# Minibinder mutations against a Pseudomonadaceae SmpA/OmlA domain-containing lipoprotein

Target sequence: MNKICVIAAALLLSACATTGGRPISQQQVEAIKPGQTTRDDLLSAFGKPLVQSKNSDGTEVLGWGYAKVGFAGSSYENQSISVIFGQDGKVVSYTTSQTANPY

Starting binder sequence: SSLKRIYRRLMRAFARRDYEAFKRLLKEALEEVEKRDNELLKNILRSAIKFFEENPDEDDGRVIAYAGFVINFLKNEDNQ

Folding the sequences together gives this model.
């Protein structure tokens, strides 16, 4: 990418919202099948988790997130998913959450 | 609830990129959660406090995504 394209991309990012993480699509969430979907499946789909917690009973929680903060803090949006895996490495349950607007 | 007030203040601080306020509020959230029986949330908050202390005032995507995740996790706890 030449210097002009890099400079233009940087200027566009400065004028646009700042984001973090990977967006979590509804299609990806709907594809999760408790009892079937595995830990490795979700690592492939969502990438490196933000949170990993392993309980003494062998269950594990992985969490992923995406956030977008508007220009100069004008807006706020986030998506998250927390997934509980059983001892067999398969999804037991999951919780999604979305928040829009800063207040 | 006190937890609702805390995560709403976290959202406001995060949106303004006021990371000093955000870090103080995380510690307030941990103090509130210490009164509850939710070890997962306690561990998430302890890890978040360490993360933001190690990455202070960074305008980078990992910090933003982590902040959003913590806010949502607190919101989910309050809604139960």
């Amino acid at each position: 990418m030449n210097k002009i394209c890099v400079i233009a991309a940087a200027l566009l990012l400065s004028a646009c919202a700042t984001t973090g993480g990977r967006p979590i699509s509804q299609q990806q969430v709907e594809a999760i099948k408790p009892g079937q979907t595995t830990r490795d499946d979700l690592l492939s789909a969502f990438g490196k988790p933000l949170v990993q917690s392993k309980n003494s009973d062998g269950t594990e929680v992985l969490g992923w997130g995406y956030a977008k903060v508007g220009f100069a803090g004008s807006s706020y949006e986030n998506q998250s998913i927390s997934v509980i895996f059983g001892q067999d490495g398969k999804v037991v349950s999951y919780t999604t959450s979305q928040t829009a607007n800063p207040y | 609830s006190s937890l609702k007030r805390i995560y709403r203040r976290l959202m406001r601080a995060f949106a303004r990129r006021d990371y000093e306020a955000f870090k103080r509020l995380l510690k307030e959230a941990l103090e509130e959660v210490e009164k509850r029986d939710n070890e997962l949330l306690k561990n998430i908050l302890r890890s978040a406090i360490k993360f933001f202390e190690e990455n202070p005032d960074e305008d980078d995507g990992r910090v933003i995504a982590y902040a959003g995740f913590v806010i949502n996790f607190l919101k989910n706890e309050d809604n139960q």

All structures and binding outcomes here were computed, and none came from experiment.

## L40→F/I71→V

Binder L40, in helix 3, rested on target V61, while I71, in helix 4, only grazed target Y76. The predicted outcome for engagement of the target was no change, and the starting design remained the incumbent. The variant could not be placed reliably on the target, so no structural explanation was available.

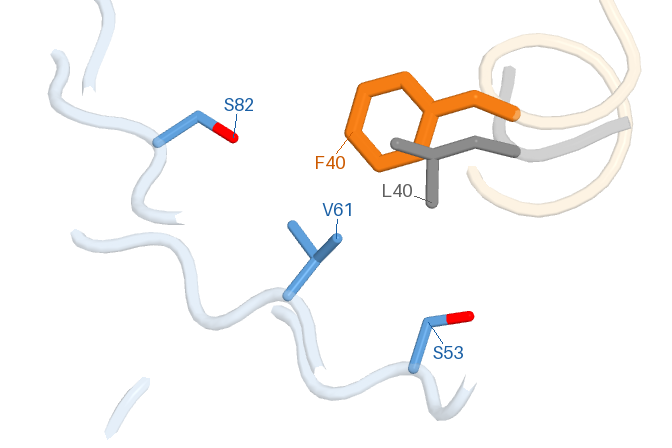
Binder L40→F near target S53, V61 and S82, with the old side chain in gray, the new one in orange and target residues in blue. Dashes in these pictures mark polar contacts in a single prediction; the discussion ignores those that don't recur across predictions.

## F14→L/Y66→V

Binder F14, in helix 1, lay against target V69 and Y76, and Y66, in helix 4, brushed target L50 and V51. Predicted binding placed this variant above the incumbent, and both mutations were carried forward.

L14 kept the V69 contact and V66 packed against L50. Binder R17 and R62 gained hydrogen bonds to the backbone of target V69 and P49, respectively. Smaller side chains may have let the helices settle closer, though neither mutation was tested alone.

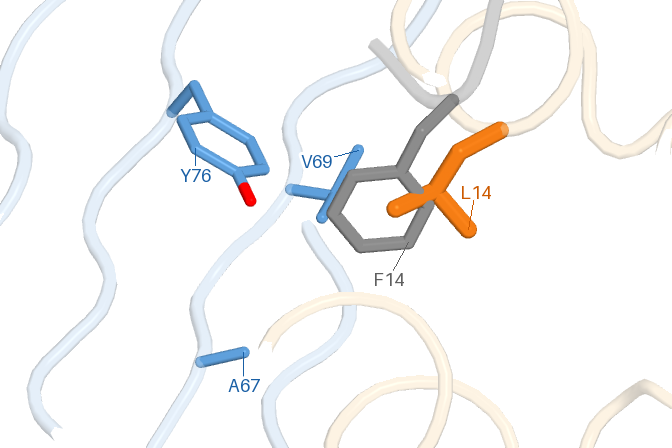
Binder F14→L near target A67, V69 and Y76.

## D59→T/F69→S

Binder loop residue D59 had no consistent target contact, whereas F69, in helix 4, sat among target L50, V51, G63, W64 and S80. Set against the incumbent, the variant's predicted binding was far inferior. No dependable complex emerged. Serine probably could not fill the space the ring had occupied, although D59→T may have contributed.

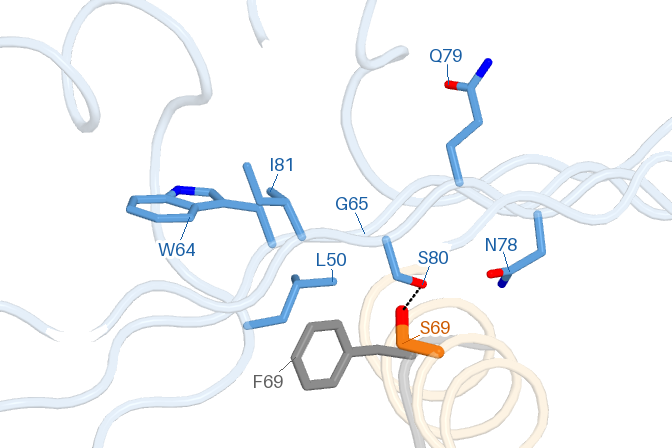
Binder F69→S near target L50, W64, G65 and S80.

## R17→M/I44→F

Binder loop residue R17 hydrogen-bonded to target T18 and the V69 backbone, and I44, in helix 3, just reached target V51. The computed effect on binding was unfavorable, and the variant's position on the target was uncertain. Methionine cannot replace arginine's hydrogen bonds, and phenylalanine may have been too bulky at 44.

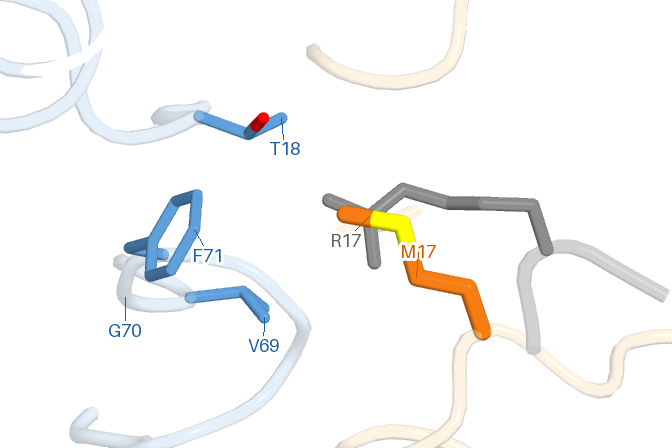
Binder R17→M near target T18, V69, G70 and F71.

## R12→L/R62→K

Binder R12, in helix 1, made glancing contact with target Y103. R62, in helix 4, lay against target L50 and the like-charged K48, and hydrogen-bonded to the P49 backbone. With these mutations, the complex was expected to form less readily. The model gave no trustworthy arrangement. Lysine preserved the charge at 62, so any cost there might reflect arginine's longer reach and broader hydrogen-bonding group.

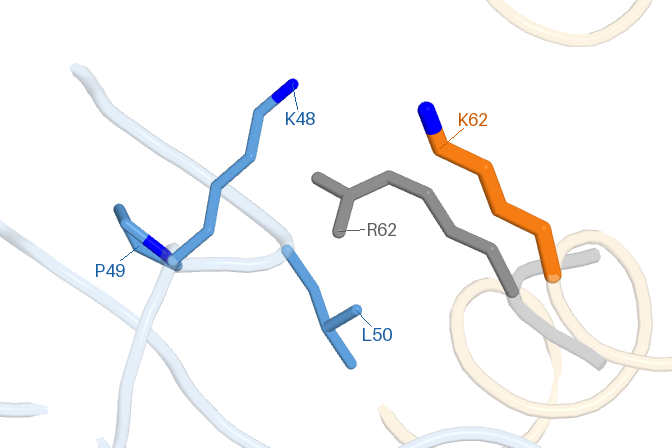
Binder R62→K near target K48, P49 and L50.

## I64→L/A65→R

In binder helix 4, I64 contacted target T18, A67 and V69, and A65 sat against target G20 and L50. The predicted verdict on binding was much worse, with no well-defined complex. An alanine facing a glycine suggests a close approach with little room for arginine, but the altered branching at 64 could also have mattered.

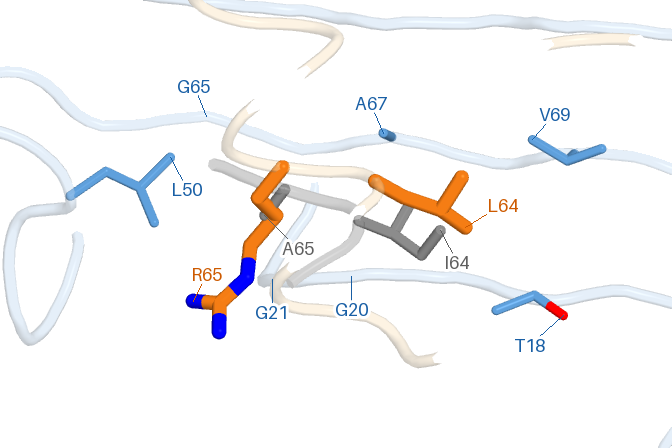
Binder I64→L/A65→R near target T18, G20, L50, A67 and V69.

## G68→A/F73→S

In binder helix 4, the G68 backbone hydrogen-bonded to target N78, and F73 leaned on target S82. The modelled outcome for target engagement was a loss. The variant found no reliable placement. A methyl group at 68 may have crowded the target, or serine may have left too little nonpolar surface at 73.

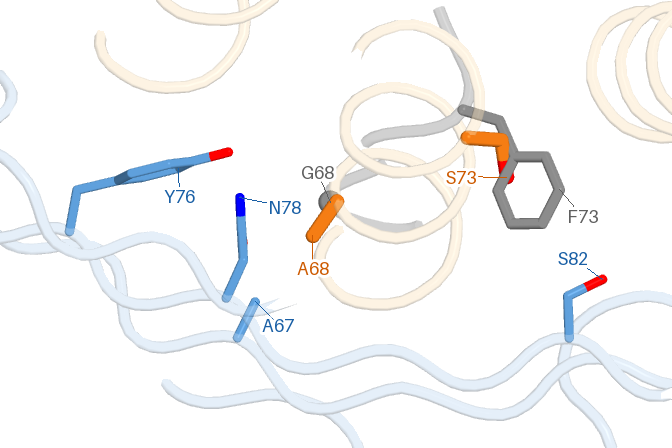
Binder G68→A/F73→S near target A67, Y76, N78 and S82.

## A15→L/L40→T

Binder A15, in helix 1, touched target A72, and L40 still rested on target V61. Predicted binding put the variant far above the incumbent, and both mutations were kept.

L15 reached target G73, Y76 and P102, and binder L14 regained Y76. T40 stayed against V61 and hydrogen-bonded to target N55, while neighboring binder E39 engaged N55 and the S56 backbone. The pair apparently added nonpolar packing at one end of the interface and polar contacts at the other, in unknown shares.

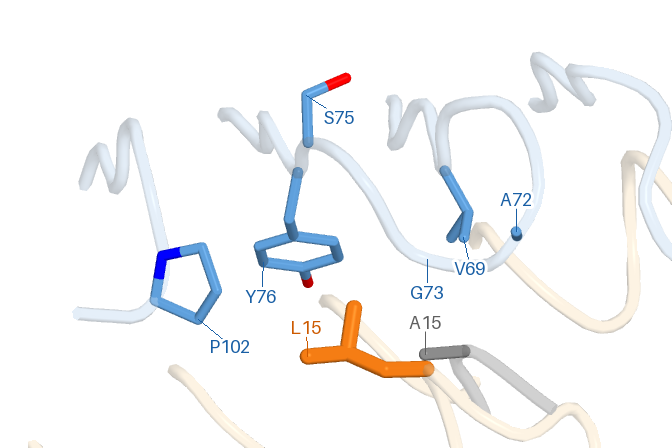
Binder A15→L near target A72, G73, Y76 and P102.

## L15→F/E39→K

Binder L15 lay against target G73, Y76 and P102. E39, in helix 3, touched target N55 and hydrogen-bonded to the side chain and backbone of S56. Compared with the incumbent, modelled binding was far inferior.

F15 retained leucine's partners and added target V69, but K39 made no lasting contact. Binder T40 lost its bond to N55, L14 left Y76 and I44 left target V51. Lysine cannot accept hydrogen bonds as glutamate does, which may have loosened helix 3, though the larger ring could also have shifted the binder.

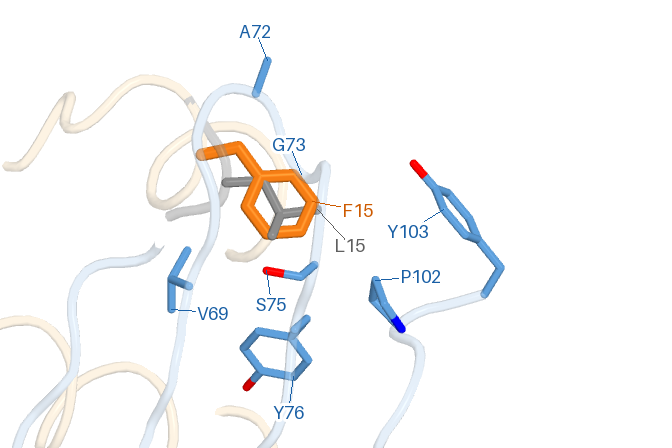
Binder L15→F near target V69, G73, Y76 and P102.

## R62→E/N72→I

Binder R62 lay beside target K48 and bonded to the P49 backbone. N72, in helix 4, hydrogen-bonded to target N78 and S80 and touched S97. The predicted effect on binding was strongly unfavorable.

E62 formed a salt bridge with K48 but gave up the backbone bond. I72 touched N78 and S97 without hydrogen bonding. The new charge pair apparently did not compensate for the lost bonds, and isoleucine probably suited this polar patch poorly.

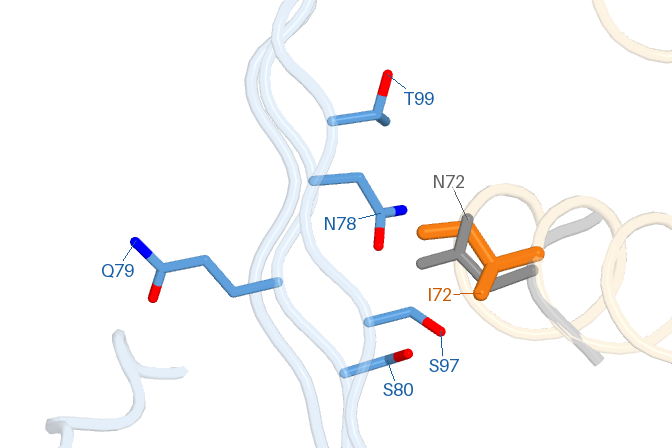
Binder N72→I near target N78, S80, S97 and T99.

## E39→M/F73→V

Binder E39 touched target N55 and hydrogen-bonded to S56, and F73 rested on target S82. After these mutations, the complex was expected to form about as readily, so the incumbent stood.

M39 still lay against N55 and S56, while V73 lost steady contact. Neither glutamate's hydrogen bonds nor the ring at 73 seemed essential. The earlier trouble with lysine at 39 may therefore have involved its positive charge.

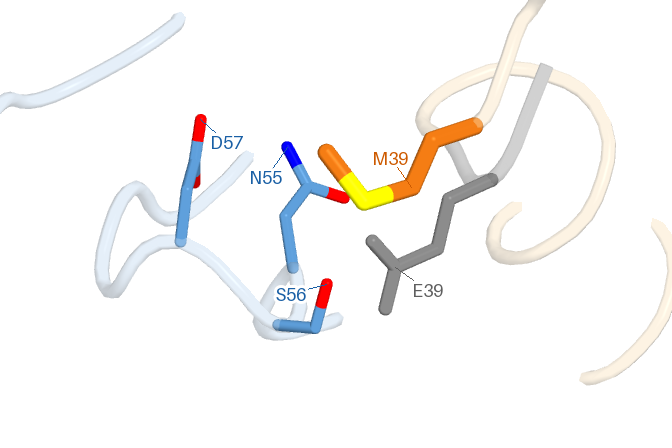
Binder E39→M near target N55, S56 and D57.

## E39→R/I64→R

Binder E39 engaged target N55 and S56, and I64 sat among target T18, A67 and V69. The computed binding verdict was much worse, and no convincing complex was obtained. Arginine at 64 would put a long, charged group into a largely nonpolar site. Positive charge at 39 was again a possible contributor.

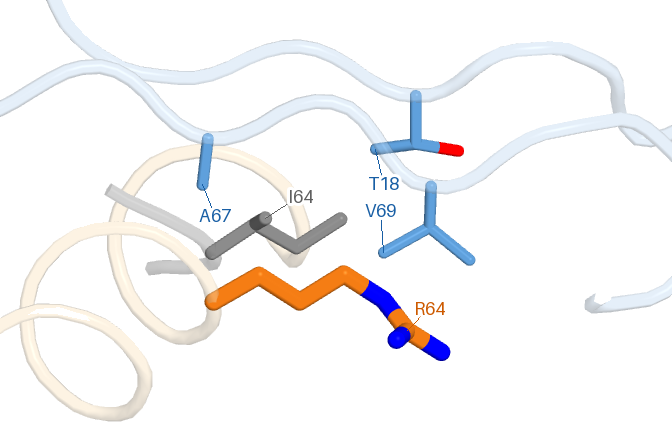
Binder I64→R near target T18, A67 and V69.

## L14→K/I44→V

Binder L14 packed against target V69 and Y76, and I44 against target V51, S53 and V61. The predicted outcome for engagement was a loss.

K14 hydrogen-bonded to Y76 but no longer packed on V69, and V44 kept only V61. Binder M11 slipped from target Y76 and P102 toward Y103, and R17 lost its bond to target T18. These shifts suggested that a charge at 14 unsettled helix 1 and the following loop.

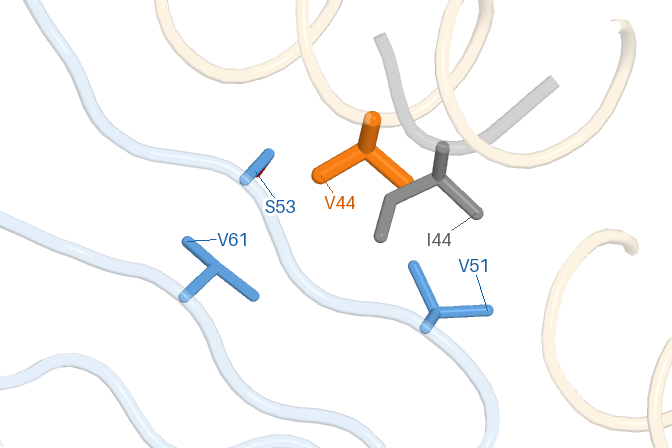
Binder I44→V near target V51, S53 and V61.

## I44→V/I64→V

Binder I44 contacted target V51, S53 and V61, while I64 contacted target T18, A67 and V69. Computed binding placed the variant above the incumbent, and both valines were carried forward.

V44 retained only V61, V64 retained T18 and A67, and binder T40 left V61. These reduced contacts did not explain the gain. However, V44 was now part of an improved design, which pointed to L14→K as the likelier cause of the preceding loss.

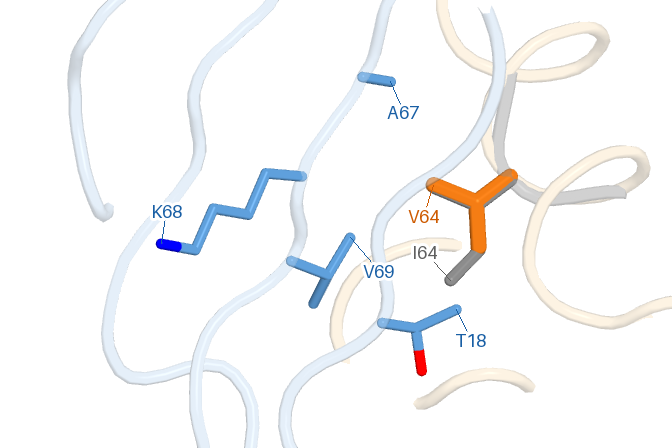
Binder I64→V near target T18, A67, K68 and V69.

## L14→F/R62→E

Binder L14 lay against target V69 and Y76, and R62 against target K48. Set against the incumbent, the variant's predicted binding was inferior.

F14 kept both partners, E62 hardly reached K48, and binder R17 stopped packing on V69. Glutamate may have been too short to replace arginine's packing, despite its complementary charge.

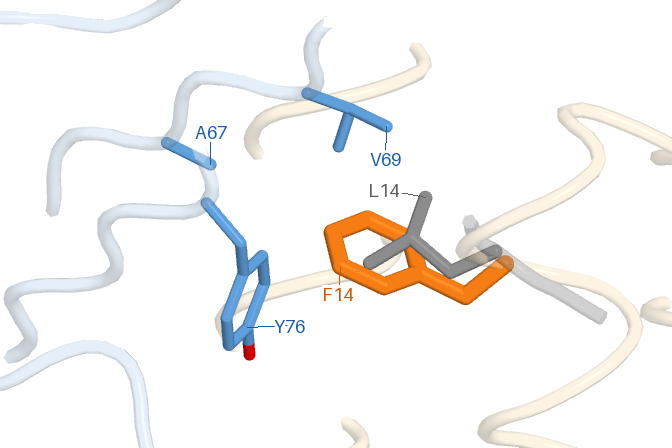
Binder L14→F near target A67, V69 and Y76.

## I6→V/F73→Y

Binder I6, in helix 1, had no regular target contact, and F73 touched target S82. The modelled effect on binding was essentially nil, and neither mutation was kept. V6 stayed out of the interface, Y73 remained on S82, and binder T40 regained target V61. The added hydroxyl apparently found no useful partner.

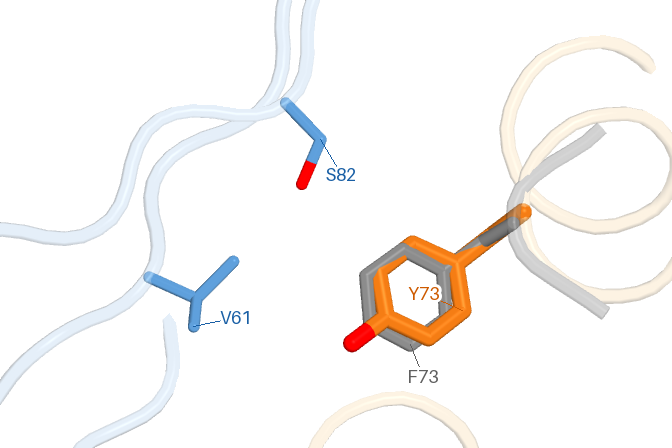
Binder F73→Y near target V61 and S82.

## L14→F/F73→Y

Binder L14 contacted target V69 and Y76, and F73 contacted target S82. With both mutations, the complex was predicted to form about as readily, leaving the incumbent in place.

F14 additionally reached target N78 and Y73 stayed on S82, while small gains and losses occurred elsewhere. Phenylalanine thus seemed acceptable at 14, making R62→E the likelier liability in L14→F/R62→E.

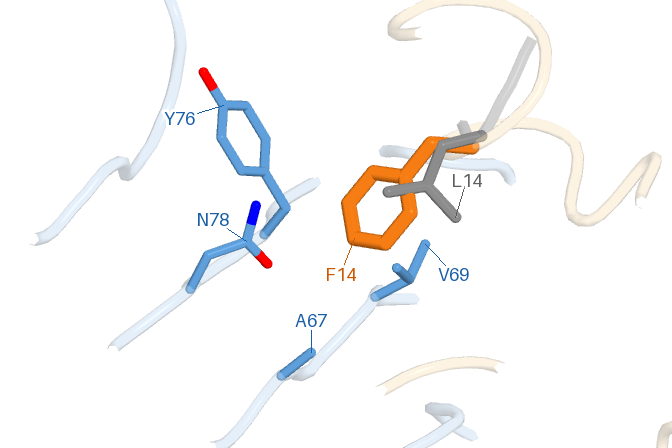
Binder L14→F near target A67, V69, Y76 and N78.

## S47→E/I71→V

Binder S47, in helix 3, hydrogen-bonded to the backbone of target Q52, and I71 had no persistent contact. The predicted binding verdict was steady, and the incumbent was retained.

E47 exchanged the hydrogen bond for packing against target S53, and V71 stayed clear of the target. Binder L14 left target V69, and T40 replaced V44 against target V61. Both mutated positions appeared tolerant.

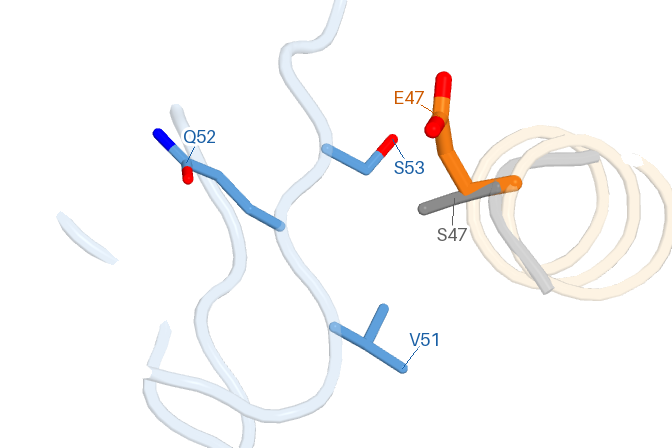
Binder S47→E near target V51, Q52 and S53.

## L15→P/R17→Q

In the incumbent, binder L15 rested on target Y76. R17 hydrogen-bonded to target T18 and the backbones of C16 and V69. The computed outcome for engagement was a loss.

P15 still touched Y76, but Q17 kept only the T18 bond, and binder L14 lost V69. The shorter glutamine probably could not span arginine's partners, and proline may have distorted the end of helix 1.

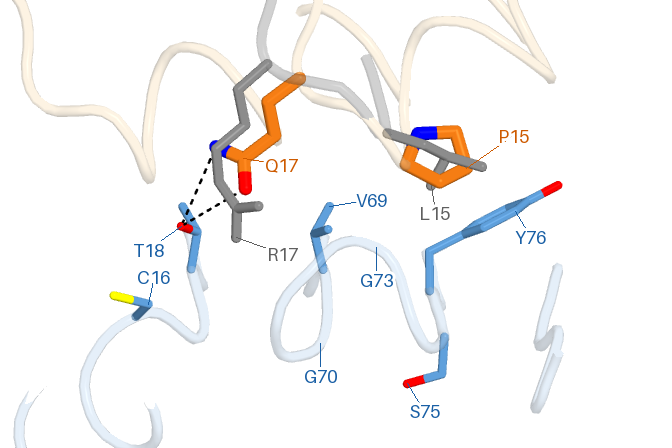
Binder L15→P/R17→Q near target C16, T18, V69 and Y76.

## The resulting design

The best design carried F14→L/A15→L/L40→T/I44→V/I64→V/Y66→V. Its predicted binding was far better than that of the starting design, and its interface was modelled with confidence.

Final binder sequence: SSLKRIYRRLMRALLRRDYEAFKRLLKEALEEVEKRDNETLKNVLRSAIKFFEENPDEDDGRVVAVAGFVINFLKNEDNQ

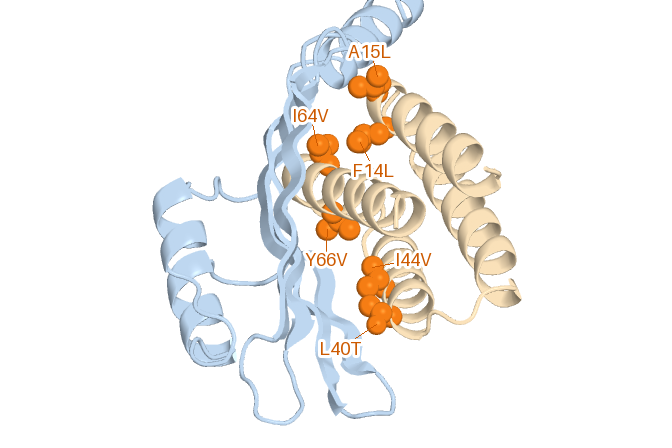
The whole final complex, with the target in pale blue, the binder in pale orange and side chains that differ from the start as orange spheres.

## What the target wants from a binder

Because mutations came in pairs, preferences at single positions remain inferences. The predictions favored a close fit of binder helix 4 against the target's strands. Small side chains at V64, A65 and V66 met target T18, G20, L50 and A67, with glycine retained at 68. The F69 ring covered target V51, G63, S80 and S82, and polar N72 bonded to target N78 and S80.

On one flank, the predictions favored nonpolar binder residues M11, L14 and L15 around target Y76, with R17 bonding to target C16, T18 and V69. On the other, they favored binder T40 and N43 bonding to target N55, glutamate or methionine at 39, and valine at 44 against target V61. Arginine at binder 62 was preferred despite the nearby target K48. Binder positions 6, 47 and 71 tolerated the changes tried, and 73 accepted valine or tyrosine.

The variants predicted to bind worse argue for avoiding positive charge at binder 14, 39, 64 and 65, bulk at 44, proline at 15, alanine at 68, serine at 69 or 73, a nonpolar residue at 72, and replacement of the arginines at 17 and 62.